A nanobody against a ThiS family protein from Pelotomaculum

Our target was a ThiS family protein from Pelotomaculum, possibly a single domain of it. The site comprised its N-terminal loop, a stretch of strand with the loops nearby, and one side of a helix.

The target sequence: MGSEPASPITVKFKSYVTPSEHVEGFESGKEFPLKLRAAITLEELVQQLFSKNRNHIGFKVVNGKVVKDKVLSDGDLIEIYRLMGGG

The starting binder, a 124-residue nanobody: QVQLVESGGGSVQAGGSLRLSCAASGSTYSILYMAWFRQAPGKGREGVAVIGGGTTYADAVKGRFTISQDNAKNTLYLQMNSLKPEDTAMYYCAATTSDDPGGRWYDPGNWDYWGQGTQVTVSS

Numbering runs sequentially along each chain, with no antibody scheme. Every structure and outcome here was predicted by a model and remains unverified by experiment.

At the start, the binder's CDR1 laid Y29, L32 and Y33 against largely nonpolar parts of the target. CDR2 followed the target's N-terminal loop, and CDR3 reached target K35. Each trial made substitutions in the best binder so far, which we will call the parent.

Trial 1 combined Y29W, L32F, G52S and D99K, and the model said they greatly weakened the interface. Y29 had rested against target V23, L34 and L49, L32 against P8, K35 and L36, and G52 had shared a backbone hydrogen bond with A6. The variant could not be placed reliably. Larger rings may have crowded the site, and K99 would replace a salt bridge to target K35 with like charges, but we cannot separate these effects.

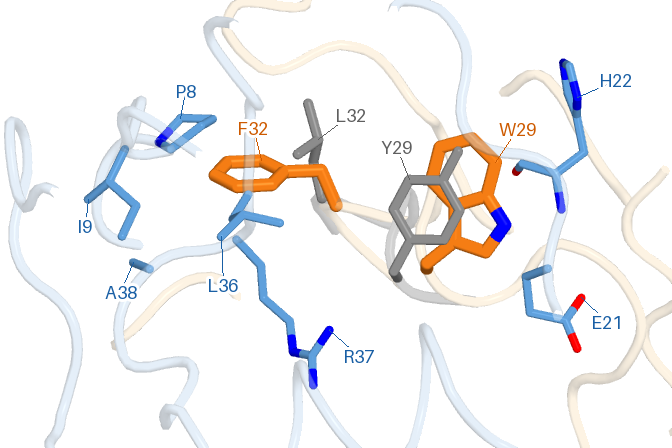
Y29W and L32F laid onto the parent's pose near target P8, H22 and L36, with old side chains gray, new ones orange and target residues blue. Here and below, any dashes link polar atoms that lie close in one sampled model; the text goes by what most predictions agree on, which may be fewer bonds.

Trial 2 was Y33L, in CDR1. Of the two designs, the better predicted binder was the parent. The tyrosine had lain against target P5 and P8 and hydrogen-bonded to the backbone of A6, whereas the leucine variant found no dependable pose. Aromatic rings sit well against prolines, and leucine probably lost by offering neither a ring nor a hydroxyl.

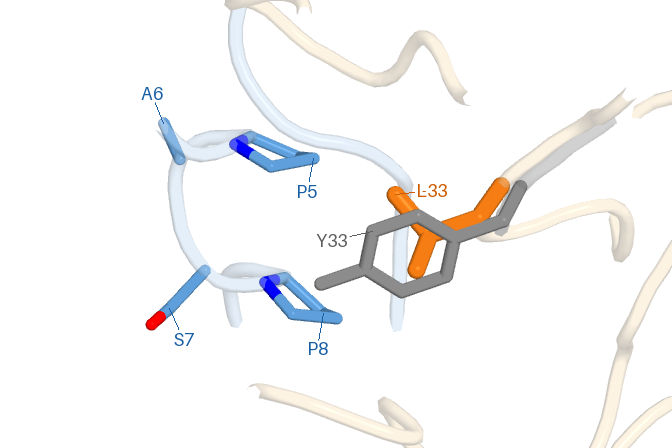
Y33L beside target P5, A6, S7 and P8.

Trial 3 made I31D, L32V, G54F and T55Y, and predicted binding was far weaker than in the parent. I31 had grazed target R37, while G54 and T55 ran along the N-terminal loop, T55 making a backbone hydrogen bond with target S3. The new arrangement was uncertain. Two added rings might have obstructed CDR2, or the changes in CDR1 might have cost nonpolar contact.

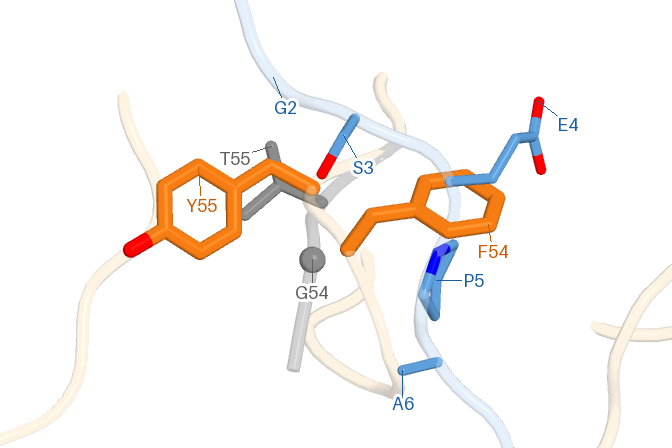
G54F and T55Y laid onto the parent's pose along target G2 to A6.

With S27G, T28G, Y33Q and G52Y, in trial 4, the binder likely ranked far below the parent. S27 and T28 had only skimmed the target, but Y33 and G52 had both hydrogen-bonded to its A6. No trustworthy pose emerged. Disturbing both partners of A6 is a plausible cause, though two new glycines could also have loosened CDR1.

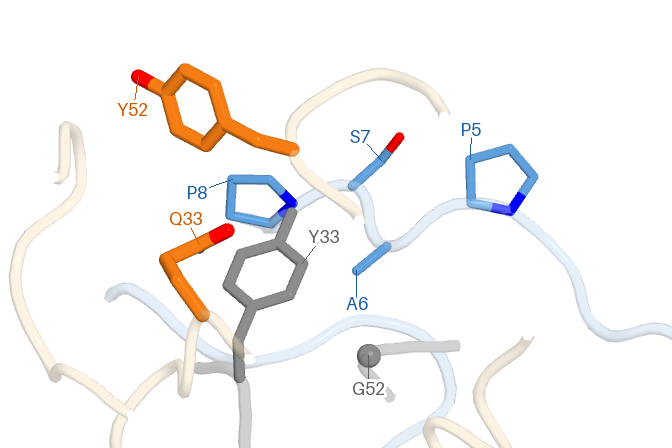
Y33Q and G52Y near target P5 to P8.

Trial 5 was D112N, and the model said it left the interface about as strong as before. Neither the acid nor the amide at this CDR3 position held a steady contact with the target. A hydrogen bond from the backbone of binder A72 to target Q47 disappeared at little apparent cost. We kept the parent.

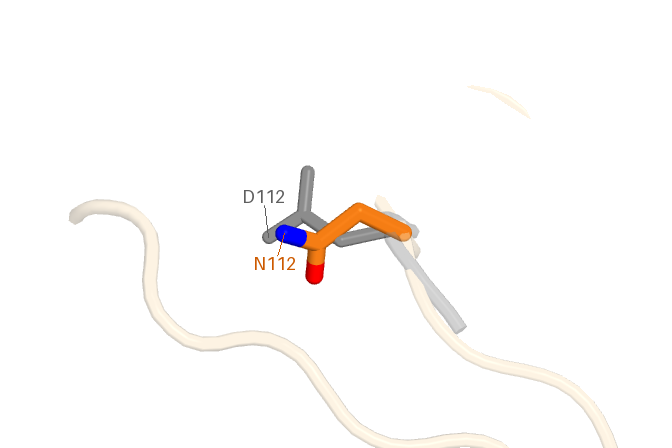
D112N, with no target residue close enough to be drawn.

Trial 6 tried L32Y, and between parent and variant, the prediction favored the parent. Leucine had fitted against target P8, K35 and L36, and with tyrosine the model could not settle on a placement. This spot may suit a compact aliphatic group better than a long ring with a polar tip.

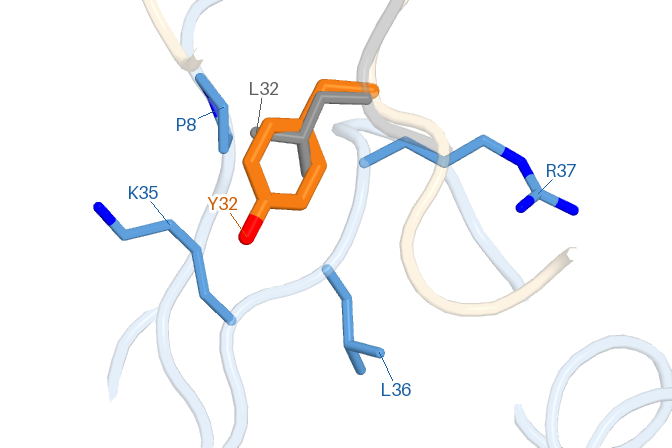
L32Y near target P8, K35, L36 and R37.

In the trial 7 variant, with Y29S, G52E, G54S and T56I, the modelled bond with the target was far weaker than the parent's. Serine is too short to cover the patch under Y29 and is unlikely to reach its hydrogen-bond partner, the backbone of target H22. The other substitutions all bordered the target's N-terminal loop. With the pose unresolved, either region could have been responsible.

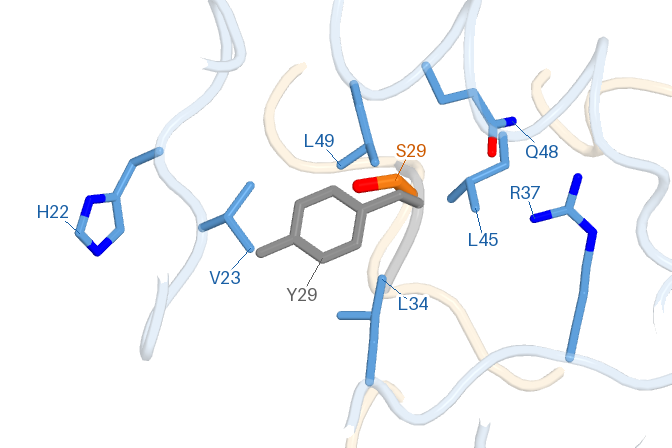
Y29S laid onto the parent's pose near target H22, V23, L34 and L49.

With T28I, S30R, D99Y and D112N, in trial 8, the binder likely ranked above the parent. T28 had merely brushed target R37 and Q48, whereas I28 settled against Q48. Positions 30 and 112 had no steady contact before or after. Y99 gave up the salt bridge to target K35 without finding a lasting partner, and the binder's A72 and N74 lost hydrogen bonds to target Q47 and Q48.

The added nonpolar contact at position 28 may have helped, and exposed salt bridges often contribute little. Still, only D112N had been tried alone, with little effect, so no single substitution can take the credit. All four were carried forward in the new parent.

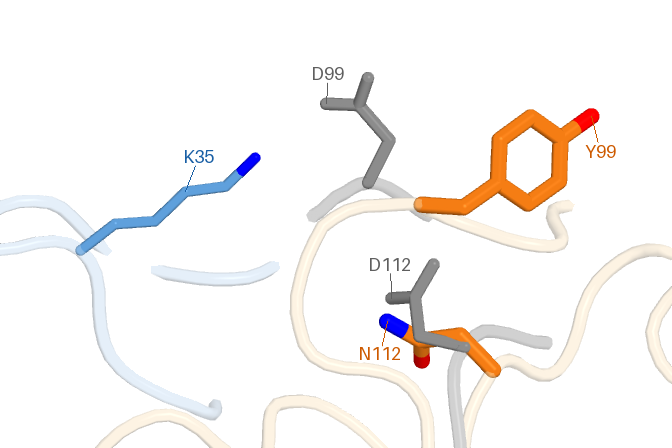
D99Y and D112N, shown with target K35.

Trial 9 was Y29M alone, which the model said severely weakened the interface. Tyrosine had both covered target V23, L34 and L49 and hydrogen-bonded to the backbone of H22. The methionine variant had no convincing pose. Being hydrophobic was apparently not enough here, which suggests that the ring's shape, its hydroxyl or both mattered.

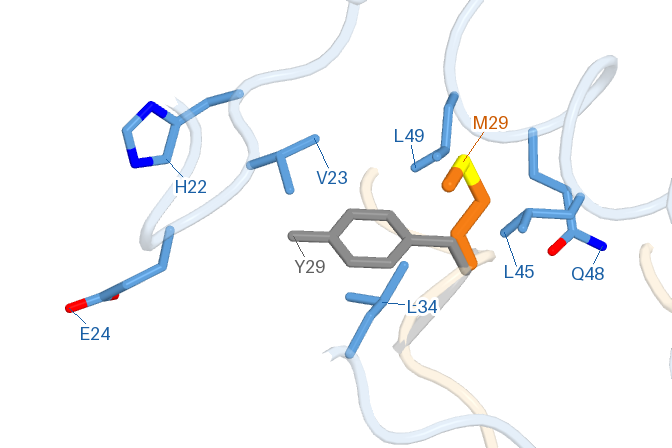
Y29M laid onto the parent's pose near target H22, V23, L34 and L49.

Trial 10 brought G26A, L32E, S98A and D100E, and the parent was by far the better predicted binder. G26, S98 and D100 had touched the target only lightly, while L32 lay against its P8, K35 and L36. The variant's position was left in doubt. A carboxylate on that largely nonpolar surface is a reasonable suspect, although it was not tested alone.

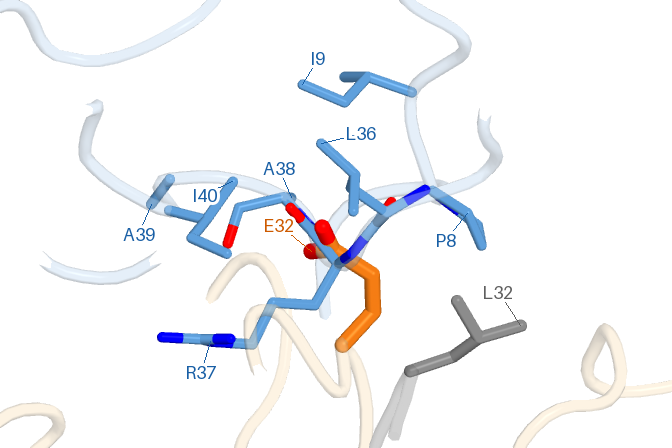
L32E laid onto the parent's pose near target P8, L36 and R37.

In trial 11, with G52E alone, predicted binding was much weaker than in the parent. The glutamate kept the backbone hydrogen bond with target A6 and added contact with P5. However, the binder's Y33 and V50 both lost their hold on P5, and T56 lost the hydrogen bond it made in this parent to the backbone of target S3. The new side chain seems to have displaced its neighbors, suggesting that glycine let the target's loop lie close.

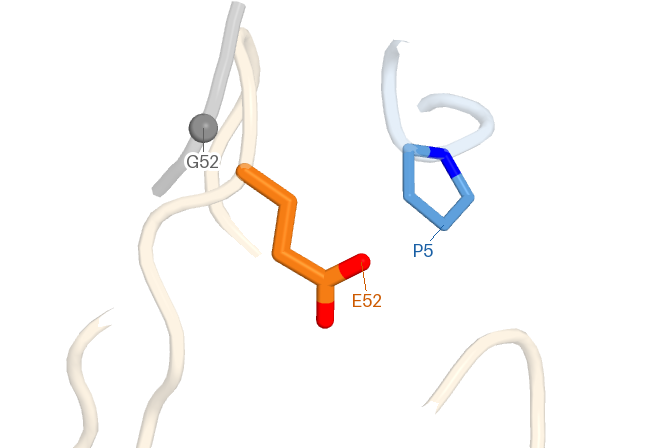
G52E beside target P5.

With Y29S, G54S, T56I and T97D, in trial 12, the binder was expected to rank far below the parent. G54 had skirted target E4, P5 and A6, and T97 had no steady partner. No reliable complex was obtained. Losing the ring at position 29 may have been sufficient, though T56I also altered the residue bonded to target S3.

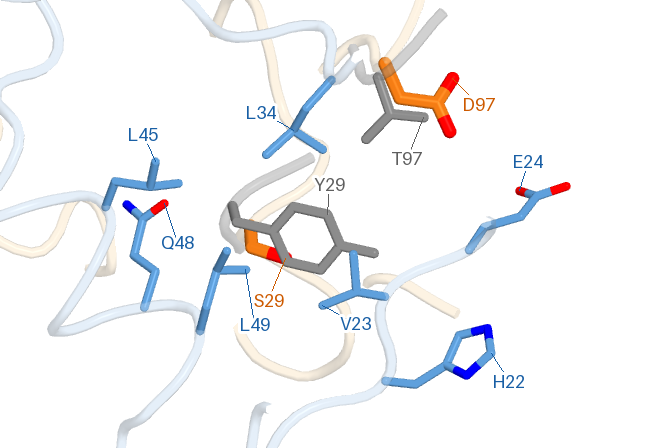
Y29S and T97D, shown with target H22, V23, L34 and L49.

Trial 13 combined G26L, I31P, L32W and G102L, and the model said they sharply weakened the interface. G26, I31 and G102 had made glancing contact with target E21, R37 and E4, respectively. The variant could not be positioned with any certainty. Proline may have bent CDR1, and tryptophan may have overfilled the space by target P8 and L36.

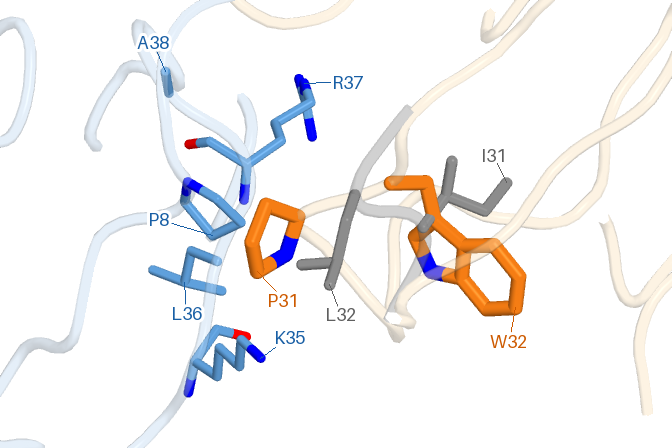
I31P and L32W laid onto the parent's pose near target P8, K35, L36 and R37.

Trial 14 introduced G26H, I28Y, G53F and G102Y. Of the two designs, the parent was predicted to bind far better. I28 had leaned on target Q48, and G53 had sat lightly beside A6, A38 and A39. The model offered no firm placement. Putting rings in place of three glycines could have caused clashes or strained the loops.

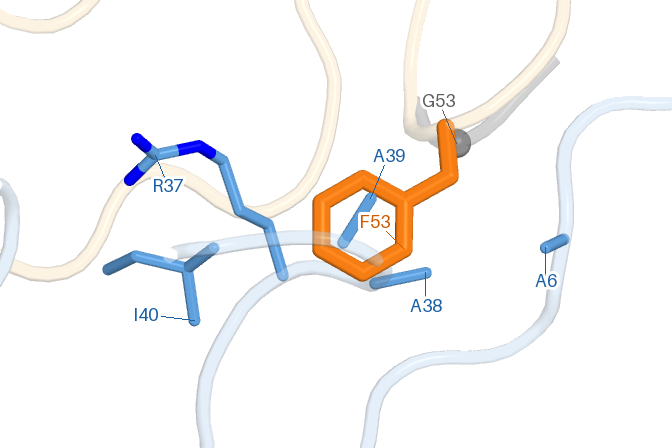
G53F laid onto the parent's pose near target A6, A38 and A39.

In the S27I variant of trial 15, the predicted bond was about as strong as in the parent. Serine had no steady contact in this parent, and isoleucine just reached target H22. This edge of CDR1 apparently had room for a larger group but little to offer it. The parent stayed.

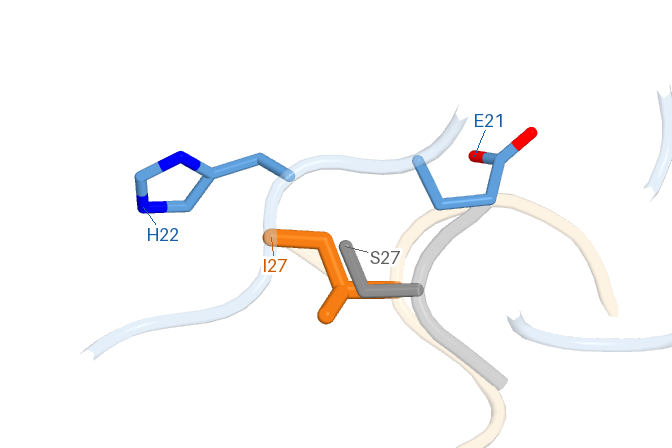
S27I near target E21 and H22.

With L32I, Y33A, G53P and T56L, in trial 16, the binder likely ranked well beneath the parent, by a large margin. L32 and Y33 had both touched target P8, and T56 had bonded to S3. The resulting pose was unreliable. Alanine removed the ring that met the target's prolines, while proline could have reshaped CDR2, so several explanations remain open.

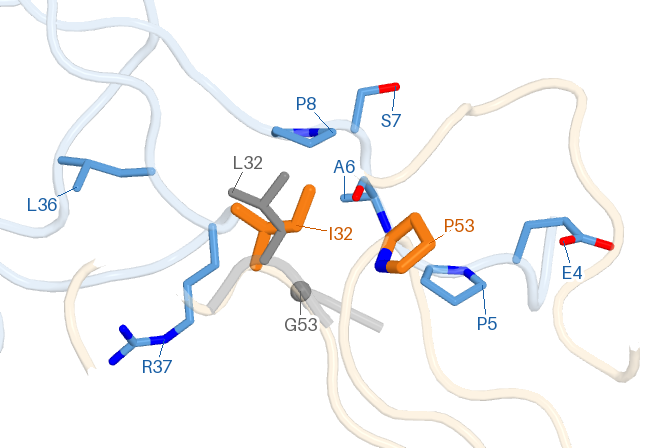
L32I and G53P laid onto the parent's pose near target P5, A6, P8 and L36.

Trial 17 was I31Q, which the model said greatly weakened the interface. Isoleucine had only grazed target R37, yet the glutamine variant had no credible pose. That faint contact does not explain so large a loss. Perhaps I31 supported the shape of CDR1, holding Y29, L32 and Y33 in place.

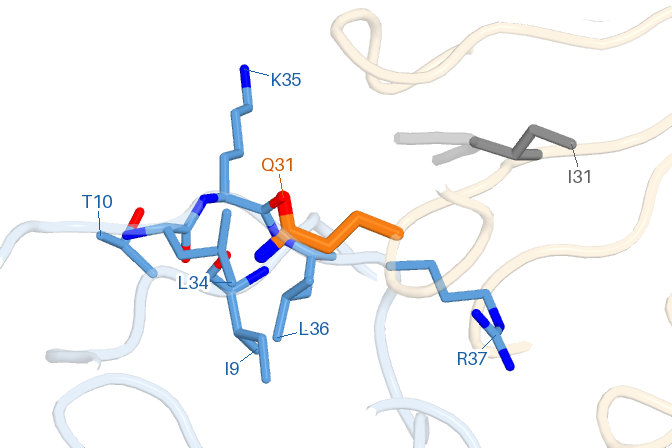
I31Q laid onto the parent's pose near target L34 to R37.

Trial 18 was W111Y, in CDR3, and this time the better predicted binder of the two was the variant. Neither ring made steady contact with the target, but other binder residues shifted. G53 gained a backbone hydrogen bond with target A38, T56 came to rest against S3, and Y99 hydrogen-bonded to S7, while G52 lost its bond with A6. The smaller ring may have let the binder's loops settle differently. W111Y was carried into the new parent.

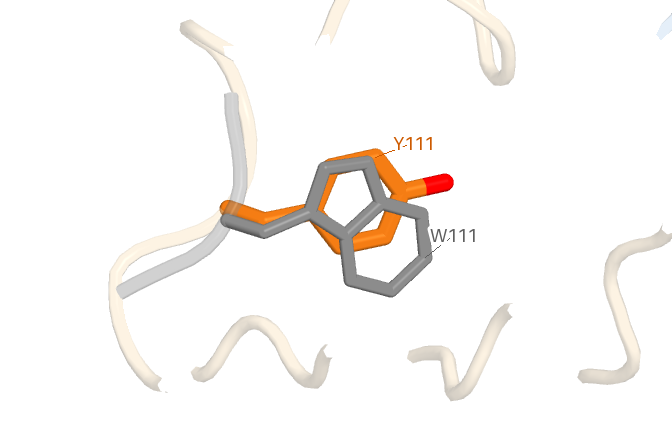
W111Y, with no target residue near enough to be drawn.

In trial 19, with Y29F, I31T, Y33F and D59S, modelled binding was far weaker than in the parent. Both rings remained, but without the hydroxyls that could bond to the backbone of target H22 and A6. The pose was again indeterminate. Those hydroxyls may well matter, but I31T also changed a sensitive position and D59 had brushed target M1 and G2, so the cause was not isolated.

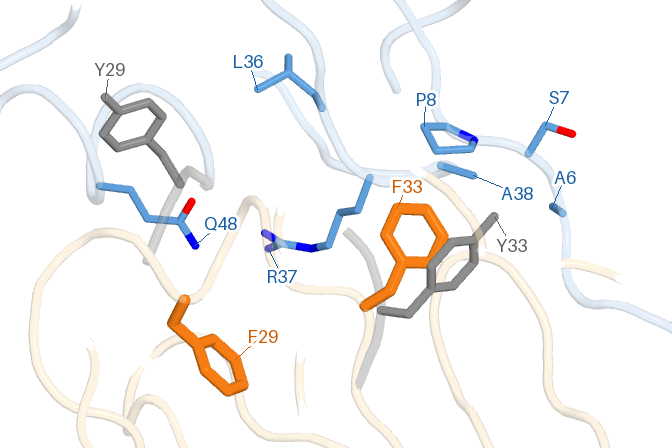
Y29F and Y33F laid onto the parent's pose near target A6, P8, L36 and Q48.

The best design overall was therefore the trial 18 variant, carrying T28I, S30R, D99Y, W111Y and D112N. It was predicted to bind far better than the starting nanobody, with moderate confidence in the modelled interface.

Its sequence: QVQLVESGGGSVQAGGSLRLSCAASGSIYRILYMAWFRQAPGKGREGVAVIGGGTTYADAVKGRFTISQDNAKNTLYLQMNSLKPEDTAMYYCAATTSYDPGGRWYDPGNYNYWGQGTQVTVSS

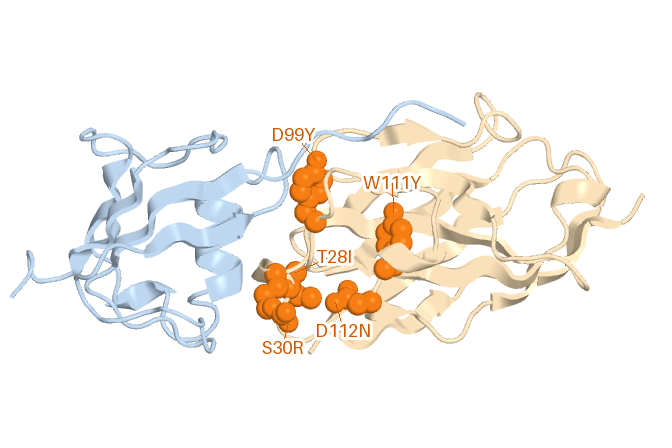
The final complex, with the target pale blue, the binder pale orange and side chains that differ from the start as orange spheres.

So what does this target want from a binder? In CDR1, the predictions favor tyrosine at 29, covering target V23, L34 and L49 and bonding to H22, and tyrosine at 33, meeting P5 and P8 and bonding to A6. They favor leucine at 32 against target P8, K35 and L36, and isoleucine at 31, possibly as structural support. Isoleucine at 28, against target Q48, belonged to a favorable combination.

In CDR2, they favor a close backbone approach, with glycines at 52 and 53, V50 against target P5 and T56 bonded to S3. In the best model, CDR3 also held the target's N-terminal loop, with Y99 at S7 and P8, W105 at E4 and P5, and Y106 at M1, while framework N71 bonded to target E44. Tyrosine was preferred to tryptophan at 111, away from the interface, and the salt bridge to target K35 appeared dispensable.

The clearest things to avoid, on these predictions, are nonaromatic replacements for Y29 or Y33, a large ring at 32, a polar side chain at 31 and glutamate at 52. Added bulk elsewhere along CDR2 also looked unfavorable, though it was only ever tried alongside other substitutions.